The starting design, an 89-residue minibinder, sat with its second helix across a largely hydrophobic patch of the target, an HTH LytTR-type domain-containing protein from Lactobacillaceae. Its first and third helices touched the neighbouring surface.

Target sequence: MKVTYKQIDQSDTTVVVYARAQTDSVTNLIGYITEYNEGDNQIVIHENGRMSIIQISEIITVEVQNKDLTITTTSNIFHVRGALSKMMEKLTQHSFALVSQSATINLRYLDSLVASFSGTMTAHLKNGQQVAVSRRFVPLLRQRIKTLQTQK

Starting binder: EDFEEFDFDDLEDDEDPNDLAVLVIYFEYKQIYRNFKRNGRLSEEAARLFRALRDFLLRSGRLSARQRQEVERFDDDIEGNARIEIEAR

A model of the two together, with the target as the first chain:
């Protein structure tokens, strides 16, 4: 099997398998490559003795109130204490952006931004939520959106 | 209409909720630095943002001594290399 590295002008790593036919050996190889990536797309939380595995792609918002974390996903809401630093280090490698001192949103779920007369904005999320964007975080949010659009 | 200058001076006052903002800004600051090391360059807009995030972090009072030293080390590296690239062009 020949493996080649090629630097490309893209943010995501791509794996392409060239083979004469999709044999069982090729199918197994694709399976190993897929499994390699899945660990980077999950977080594990502990909530009152319960362990939950959360897909990062399903997280819509992360909010902090009185040192408690509220993680809203497409299907559930989780309440967590601790591990904030490790969690945020992992989440900031994905499409999350700060909208206030106590809230981040997953930009993959951003539907629209609506400006108000006061210079704040309202983020309309694809799950129907509306999240206020504090005036001082508006420039940072706009920059994060630009970065996603340009990939550079 | 252009982006206005980033000003985070009025973000400090409530110790409990600020941990999230500090953490997000800290990791975004490090991500800009990592991108710079990987790409070898940094746009003027990214450099302006980097400096705004640096100022927020250093004023926050929420960084450990190790984190503060790291923030300052990354700042020194980018400021030195950004000047060199500007002069070479």
């Amino acid at each position: 099997m020949k493996v080649t590295y090629k630097q490309i002008d893209q943010s995501d790593t791509t794996v392409v398998v060239y083979a004469r036919a999709q044999t069982d050996s090729v199918t197994n190889l694709i399976g190993y490559i897929t499994e390699y990536n899945e660990g980077d797309n999950q977080i594990v939380i502990h909530e009152n003795g319960r362990m939950s595995i959360i897909q990062i792609s399903e997280i819509i918002t992360v909010e902090v109130q009185n040192k408690d974390l509220t993680i809203t996903t497409t299907s559930n809401i989780f309440h967590v204490r601790g591990a904030l630093s490790k969690m945020m280090e992992k989440l900031t490698q994905h499409s999350f952006a700060l909208v206030s001192q106590s809230a981040t949103i997953n930009l993959r779920y951003l539907d629209s931004l609506v400006a108000s007369f006061s210079g704040t904005m309202t983020a309309h999320l694809k799950n129907g939520q509306q999240v206020a964007v504090s005036r001082r975080f508006v420039p940072l949010l706009r920059q994060r959106i630009k970065t996603l659009q340009t990939q550079k | 209409e252009d982006f206005e200058e980033f000003d985070f001076d009025d973000l400090e006052d409530d110790e409990d909720p600020n941990d999230l903002a500090v953490l997000v800004i800290y990791f975004e600051y490090k991500q800009i630095y990592r991108n710079f090391k990987r790409n070898g360059r940094l746009s003027e807009e990214a450099a302006r943002l980097f400096r705004a995030l640096r100022d927020f972090l250093l004023r926050s009072g929420r960084l450990s001594a190790r984190q503060r030293q790291e923030v300052e080390r990354f700042d020194d590296d980018i400021e030195g290399n950004a000047r060199i690239e500007i002069e070479a062009r």

On the binder's second helix, Leu20, Ala21, Leu23, Val24, Ile25 and Phe27 covered a surface that included target Val64, Leu84, Met88 and Leu98. Binder Asp10 and Glu28 formed salt bridges with target Arg136 and Arg144, respectively. Every structure and binding outcome here came from computation, not experiment.

## Round 1: Positions 17 and 45

Pro17Ser + Glu45Asp, placed in the starting design, seemed to favor predicted binding. Binder Pro17 had grazed target Gln101 and Ser102, while serine made no lasting contact. On the third helix, Glu45 had only brushed target Gln143, but the shorter aspartate formed a salt bridge with target Lys146.

That charge pairing may have helped, though the binder also shifted and neither replacement was tested alone. The variant became the current lead.

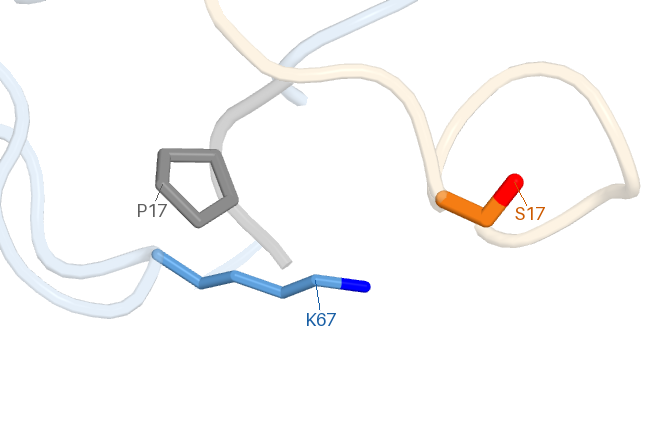
Pro17Ser near target Lys67, with the old binder overlaid on the new pose, the old side chain gray, the new one orange and target residues blue. Throughout, dashed lines are the polar contacts of just the one model drawn; the discussion ignores those that don't recur across predictions.

## Round 2: Positions 28 and 31

The Glu28Gln + Gln31Asn variant was predicted to bind more tightly than the current lead. Binder position 28 gave up its salt bridge with target Arg144, instead resting against Arg144 and Thr92 and hydrogen bonding to the backbone of target Phe96. Gln31 had lacked a steady partner, whereas Asn31 hydrogen bonded to both the side chain and backbone of target Thr92.

An amide can donate a hydrogen bond to a backbone carbonyl, which a charged carboxylate cannot, and that may have suited this edge of the patch. The pose also moved, bringing backbone hydrogen bonds between binder Asp45 and target Gln143 and Thr147. Both replacements were kept.

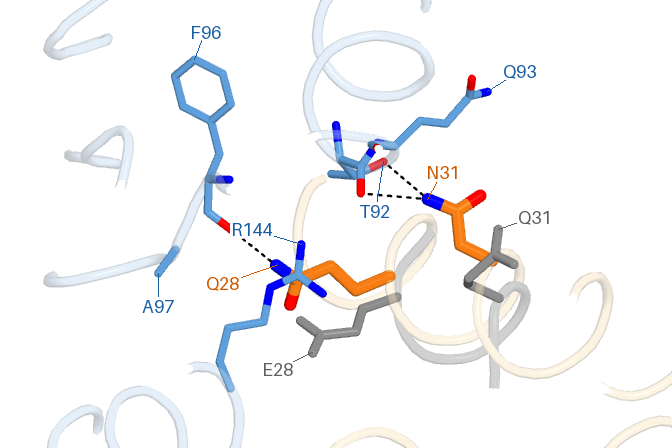
Glu28Gln + Gln31Asn beside target Thr92, Phe96 and Arg144.

## Round 3: Position 49

With Leu49Tyr on the binder, predicted binding went up against the current lead. This third-helix leucine had lain against target Gln143, Arg144 and Thr147. Tyrosine kept the first two and exchanged Thr147 for Leu140.

Its broad ring probably suited a surface made of a leucine and the carbon stretches of long polar side chains. As a lone replacement, it could take the credit, and it was carried forward.

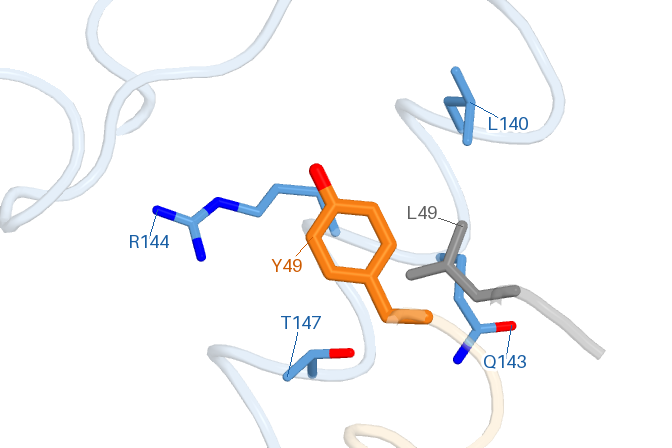
Leu49Tyr among target Leu140, Gln143, Arg144 and Thr147.

## Round 4: Positions 8 and 52

Adding Phe8Asp + Ala52Leu to the current lead appeared favorable to modelled binding. Binder position 8, in the first helix, had no stable target contact before or after. On the third helix, Ala52 had scarcely reached target Leu140, while leucine settled against Gln143.

The longer side chain plausibly filled spare room, though a contribution from Asp8 could not be excluded. Both stayed, despite lost contacts between binder Asn18 and target Lys67, and binder Leu20 and target Thr104.

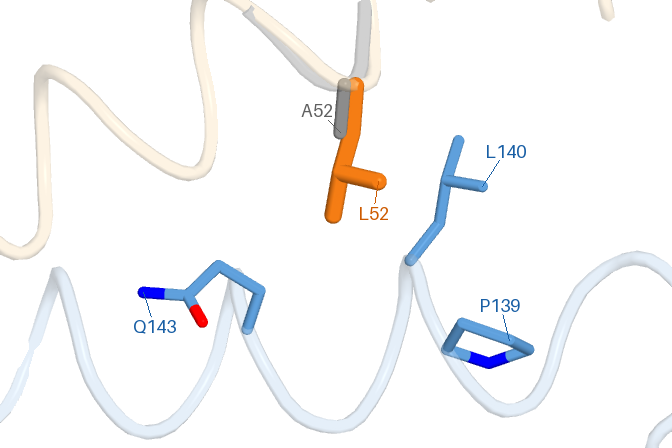
Ala52Leu next to target Pro139, Leu140 and Gln143.

## Round 5: Positions 23 and 48

The Leu23Tyr + Arg48Lys variant was expected to bind about as tightly as the current lead. In a shifted pose, binder Tyr23 kept leucine's contacts with target Leu84 and Ser85 and added Met88. Lys48 leaned on target Gln143 as arginine had, but brought its positive charge close to target Lys146.

Extra packing and repulsion may have cancelled, or neither mattered much. The lead stayed unchanged.

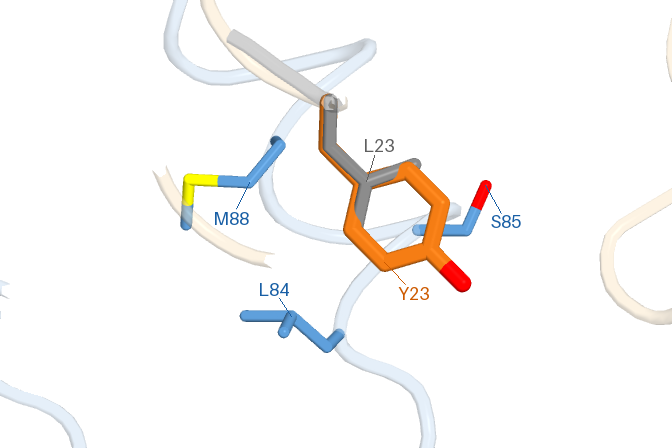
Leu23Tyr alongside target Leu84, Ser85 and Met88.

## Round 6: Positions 20 and 24

With Leu20His + Val24Ile, computed binding went down against the current lead. Binder Leu20 had nestled among target Val64, Met88, Leu98, Ser102 and Ala103, and histidine retained only Val64. Ile24 matched valine's contacts with target Met88, Thr92 and Leu98, while binder Leu23 lost target Leu84.

A polar ring fitting poorly into a greasy pocket seemed the likelier cause, although isoleucine's extra bulk could have contributed. The pair was dropped.

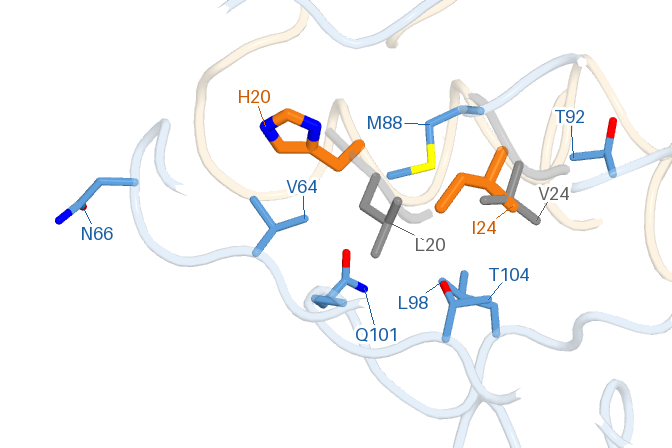
Leu20His + Val24Ile facing target Val64, Met88, Thr92 and Leu98.

## Round 7: Positions 21 and 52

Ala21Tyr + Leu52Lys, placed in the current lead, looked highly unfavorable to predicted binding. Binder Ala21 had tucked against target Leu98, Gln101 and Phe137, close enough for a backbone-to-backbone hydrogen bond with Gln101. Leu52 had rested on target Gln143.

The variant yielded no reliable pose, so its contacts could not be read. Tyrosine may have been too large for alanine's niche, but the new charge at 52 could also have been responsible. Neither was kept.

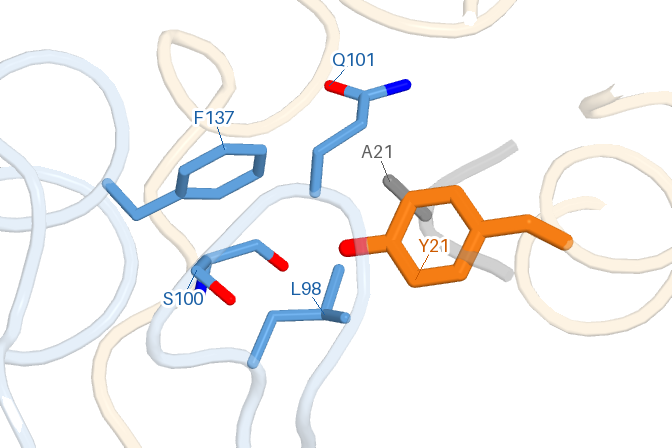
Ala21Tyr overlaid on the earlier design's pose, near target Leu98, Gln101 and Phe137.

## Round 8: Positions 15 and 35

The Glu15Lys + Asn35Lys variant was modelled to bind about as well as the current lead. Neither binder position, on the first and second helices respectively, touched the target consistently in either form, which probably explained the indifference to added positive charge. Binder Asp8 picked up a contact with target Ser85, but the lead stood.

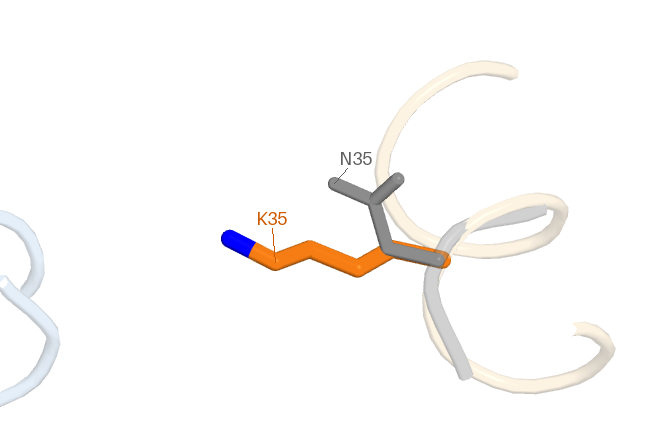
Asn35Lys, with no target residue near enough to draw.

## Round 9: Positions 20 and 23

Leu20Met + Leu23Lys on the binder sent predicted binding below that of the current lead. Met20 kept target Val64 but traded the rest of leucine's pocket for Leu84 and Ser85. Lys23 held target Ser85 and lost Leu84.

The binder shifted, gaining some contacts, but its Ala21, Val24 and Phe27 came away from target Leu98, Thr92 and Met88, respectively. Loosened central packing may have outweighed the gains, and the pair was discarded.

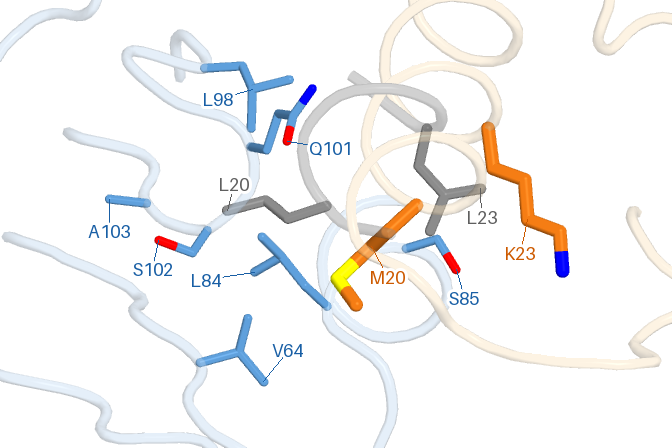
Leu20Met + Leu23Lys near target Val64, Leu84, Ser85 and Leu98.

## Round 10: Positions 46 and 52

In the current lead, Ala46Gln + Leu52Val seemed to hurt computed binding. Binder position 46 only skimmed target Thr147 as either residue. Val52 touched target Leu140 in place of Gln143, and binder Asp45 lost a hydrogen bond to Gln143 and its packing against Thr147.

The shorter valine, which also favors helices less than leucine does, may have unsettled the third helix, though it was not tested alone. The lead was retained.

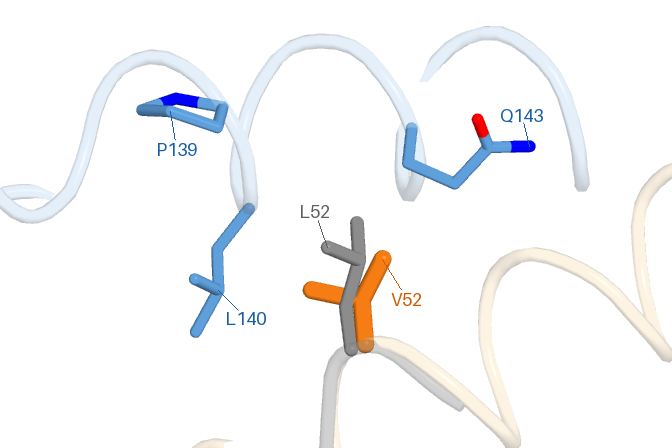
Leu52Val beside target Pro139, Leu140 and Gln143.

## Round 11: Position 18

The Asn18Glu variant was predicted to bind about as tightly as the current lead. This binder loop residue went from having no steady partner to brushing target Leu84, and binder Leu20 regained target Thr104. A leucine offers glutamate no charge pairing, so there was probably little to gain. It was not adopted.

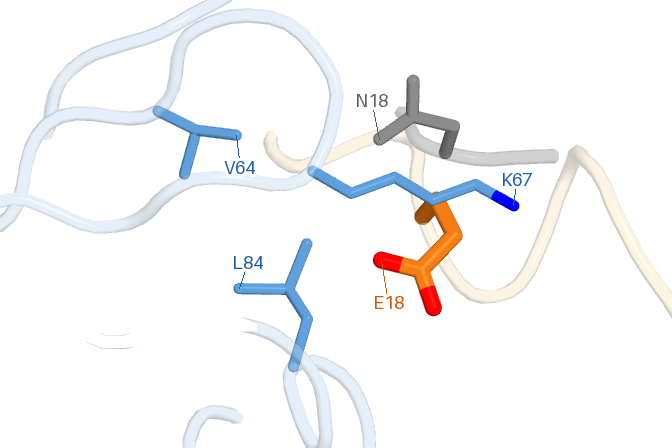
Asn18Glu near target Val64, Lys67 and Leu84.

## Round 12: Positions 27 and 48

With Phe27Leu + Arg48Lys, modelled binding stayed level with the current lead. Binder Leu27 reached the same target residues as phenylalanine, Met88, Glu89 and Thr92, suggesting that the ring was dispensable. Lys48 again kept target Gln143 and sat near Lys146.

Binder Val24 lost its contact with target Thr92, and Asn31 its hydrogen bond to that residue's backbone, at no evident net cost. The lead did not change.

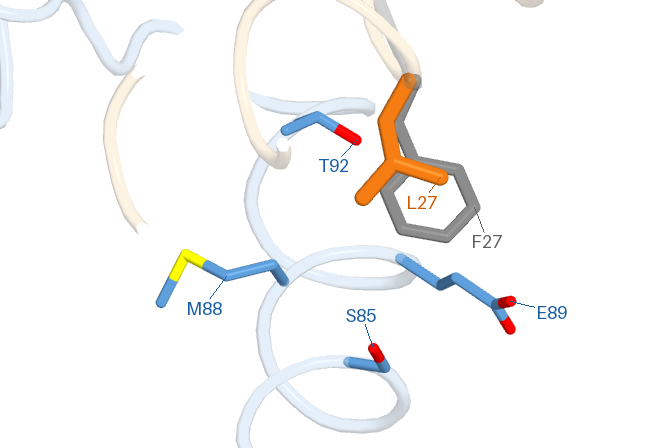
Phe27Leu against target Met88, Glu89 and Thr92.

## Round 13: Positions 20 and 25

Leu20Phe + Ile25Leu appeared to make little difference to the current lead's predicted binding. Binder Phe20 kept all of leucine's partners and added target Val62, Leu84 and Thr104. Leu25 held target Leu98 but lost Leu140, while binder Val24 exchanged target Met88 and Thr92 for Thr104.

The pocket seemed to accept a larger ring, with any benefit perhaps offset by the losses nearby. The pair was not kept.

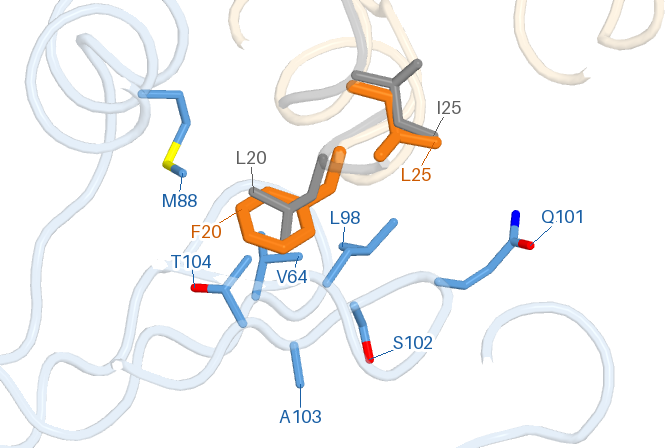
Leu20Phe + Ile25Leu by target Val64, Met88, Leu98 and Thr104.

## Round 14: Positions 20 and 27

The Leu20Gln + Phe27Leu variant was computed to bind roughly as well as the current lead. Binder Gln20 gave up leucine's pocket contacts and hydrogen bonded to the backbone of target Leu84 and Ser85, and to the Ser85 side chain. Leu27 kept only target Glu89.

The pose shifted, and binder Asn18 found a hydrogen bond to target Arg136. Polar contacts may have compensated for the lost packing, so position 20 did not strictly need a hydrophobic residue. The lead remained in place.

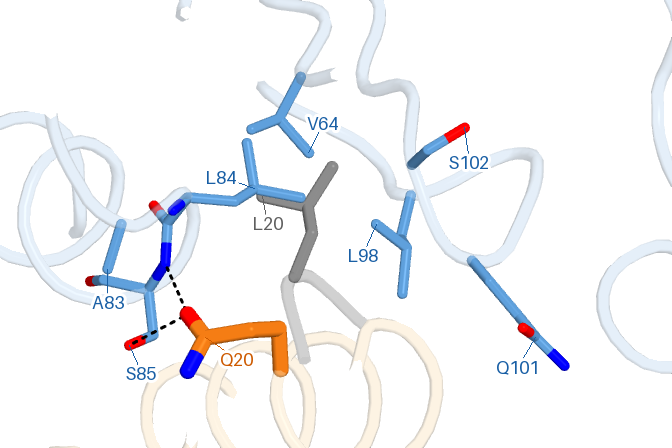
Leu20Gln near target Val64, Leu84 and Ser85.

## Round 15: Positions 20 and 23

With Leu20Trp + Leu23Lys, predicted binding fell below that of the current lead. Binder Trp20 reached target Val62, Leu69 and Thr104 but lost Leu98 and Ala103. Lys23 replaced leucine's packing on target Leu84 and Ser85 with a hydrogen bond to Ser85. The pose moved, and binder Val24 lost target Thr92.

Both variants containing Lys23 fared worse, which cast suspicion on a charge there, but both also altered position 20. This pair was set aside.

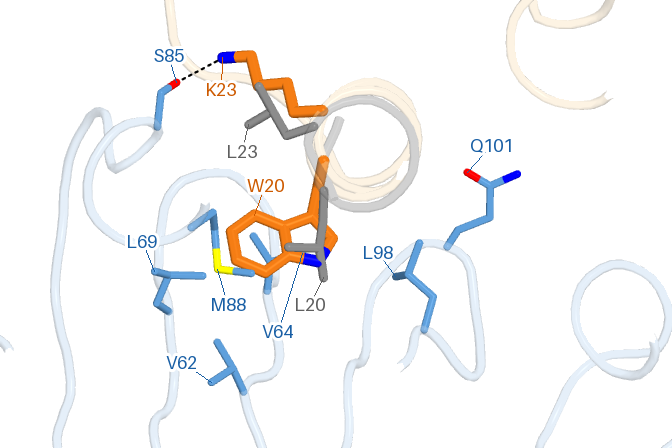
Leu20Trp + Leu23Lys among target Val62, Val64, Leu69 and Ser85.

## What the predictions favor

The best design was the one from round 4, carrying Phe8Asp + Pro17Ser + Glu28Gln + Gln31Asn + Glu45Asp + Leu49Tyr + Ala52Leu. It was predicted to bind far better than the start, with a confidently modelled interface.

Final binder: EDFEEFDDDDLEDDEDSNDLAVLVIYFQYKNIYRNFKRNGRLSEDAARYFRLLRDFLLRSGRLSARQRQEVERFDDDIEGNARIEIEAR

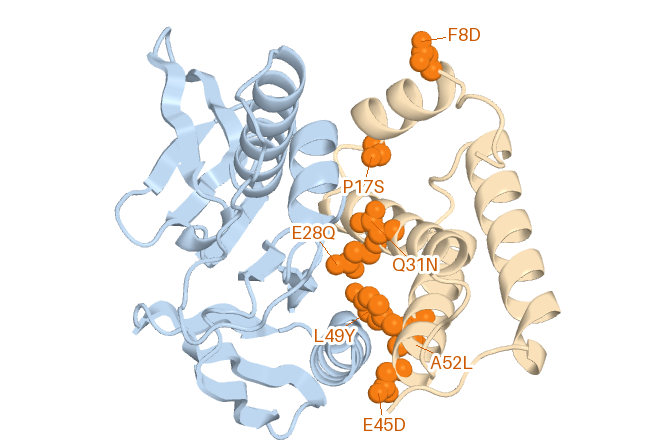
The final complex, with the target pale blue, the binder pale orange and side chains that differ from the start as orange spheres.

The predictions favored a hydrophobic face on the binder's second helix, covering target Val64, Leu84, Met88 and Leu98. That meant leucine at 20, a small residue at 21, and nonpolar side chains at 23, 24, 25 and 27. Phenylalanine or glutamine at 20, tyrosine at 23 and leucine at 25 or 27 were tolerated in the pairs tried. At the patch's edge, amides at binder 28 and 31 suited target Phe96 and Thr92.

On the binder's third helix, the favored set was aspartate at 45 for hydrogen bonds to target Gln143, Thr147 and Thr150, tyrosine at 49 over target Leu140, Gln143 and Arg144, and leucine at 52 against Gln143. Binder Arg48 and Phe56 added packing on target Gln143 and Phe137, respectively.

The replacements to avoid, each implicated only as part of a pair, were histidine, methionine or tryptophan at binder position 20, lysine at 23, valine at 52 and, above all, tyrosine at 21 together with lysine at 52.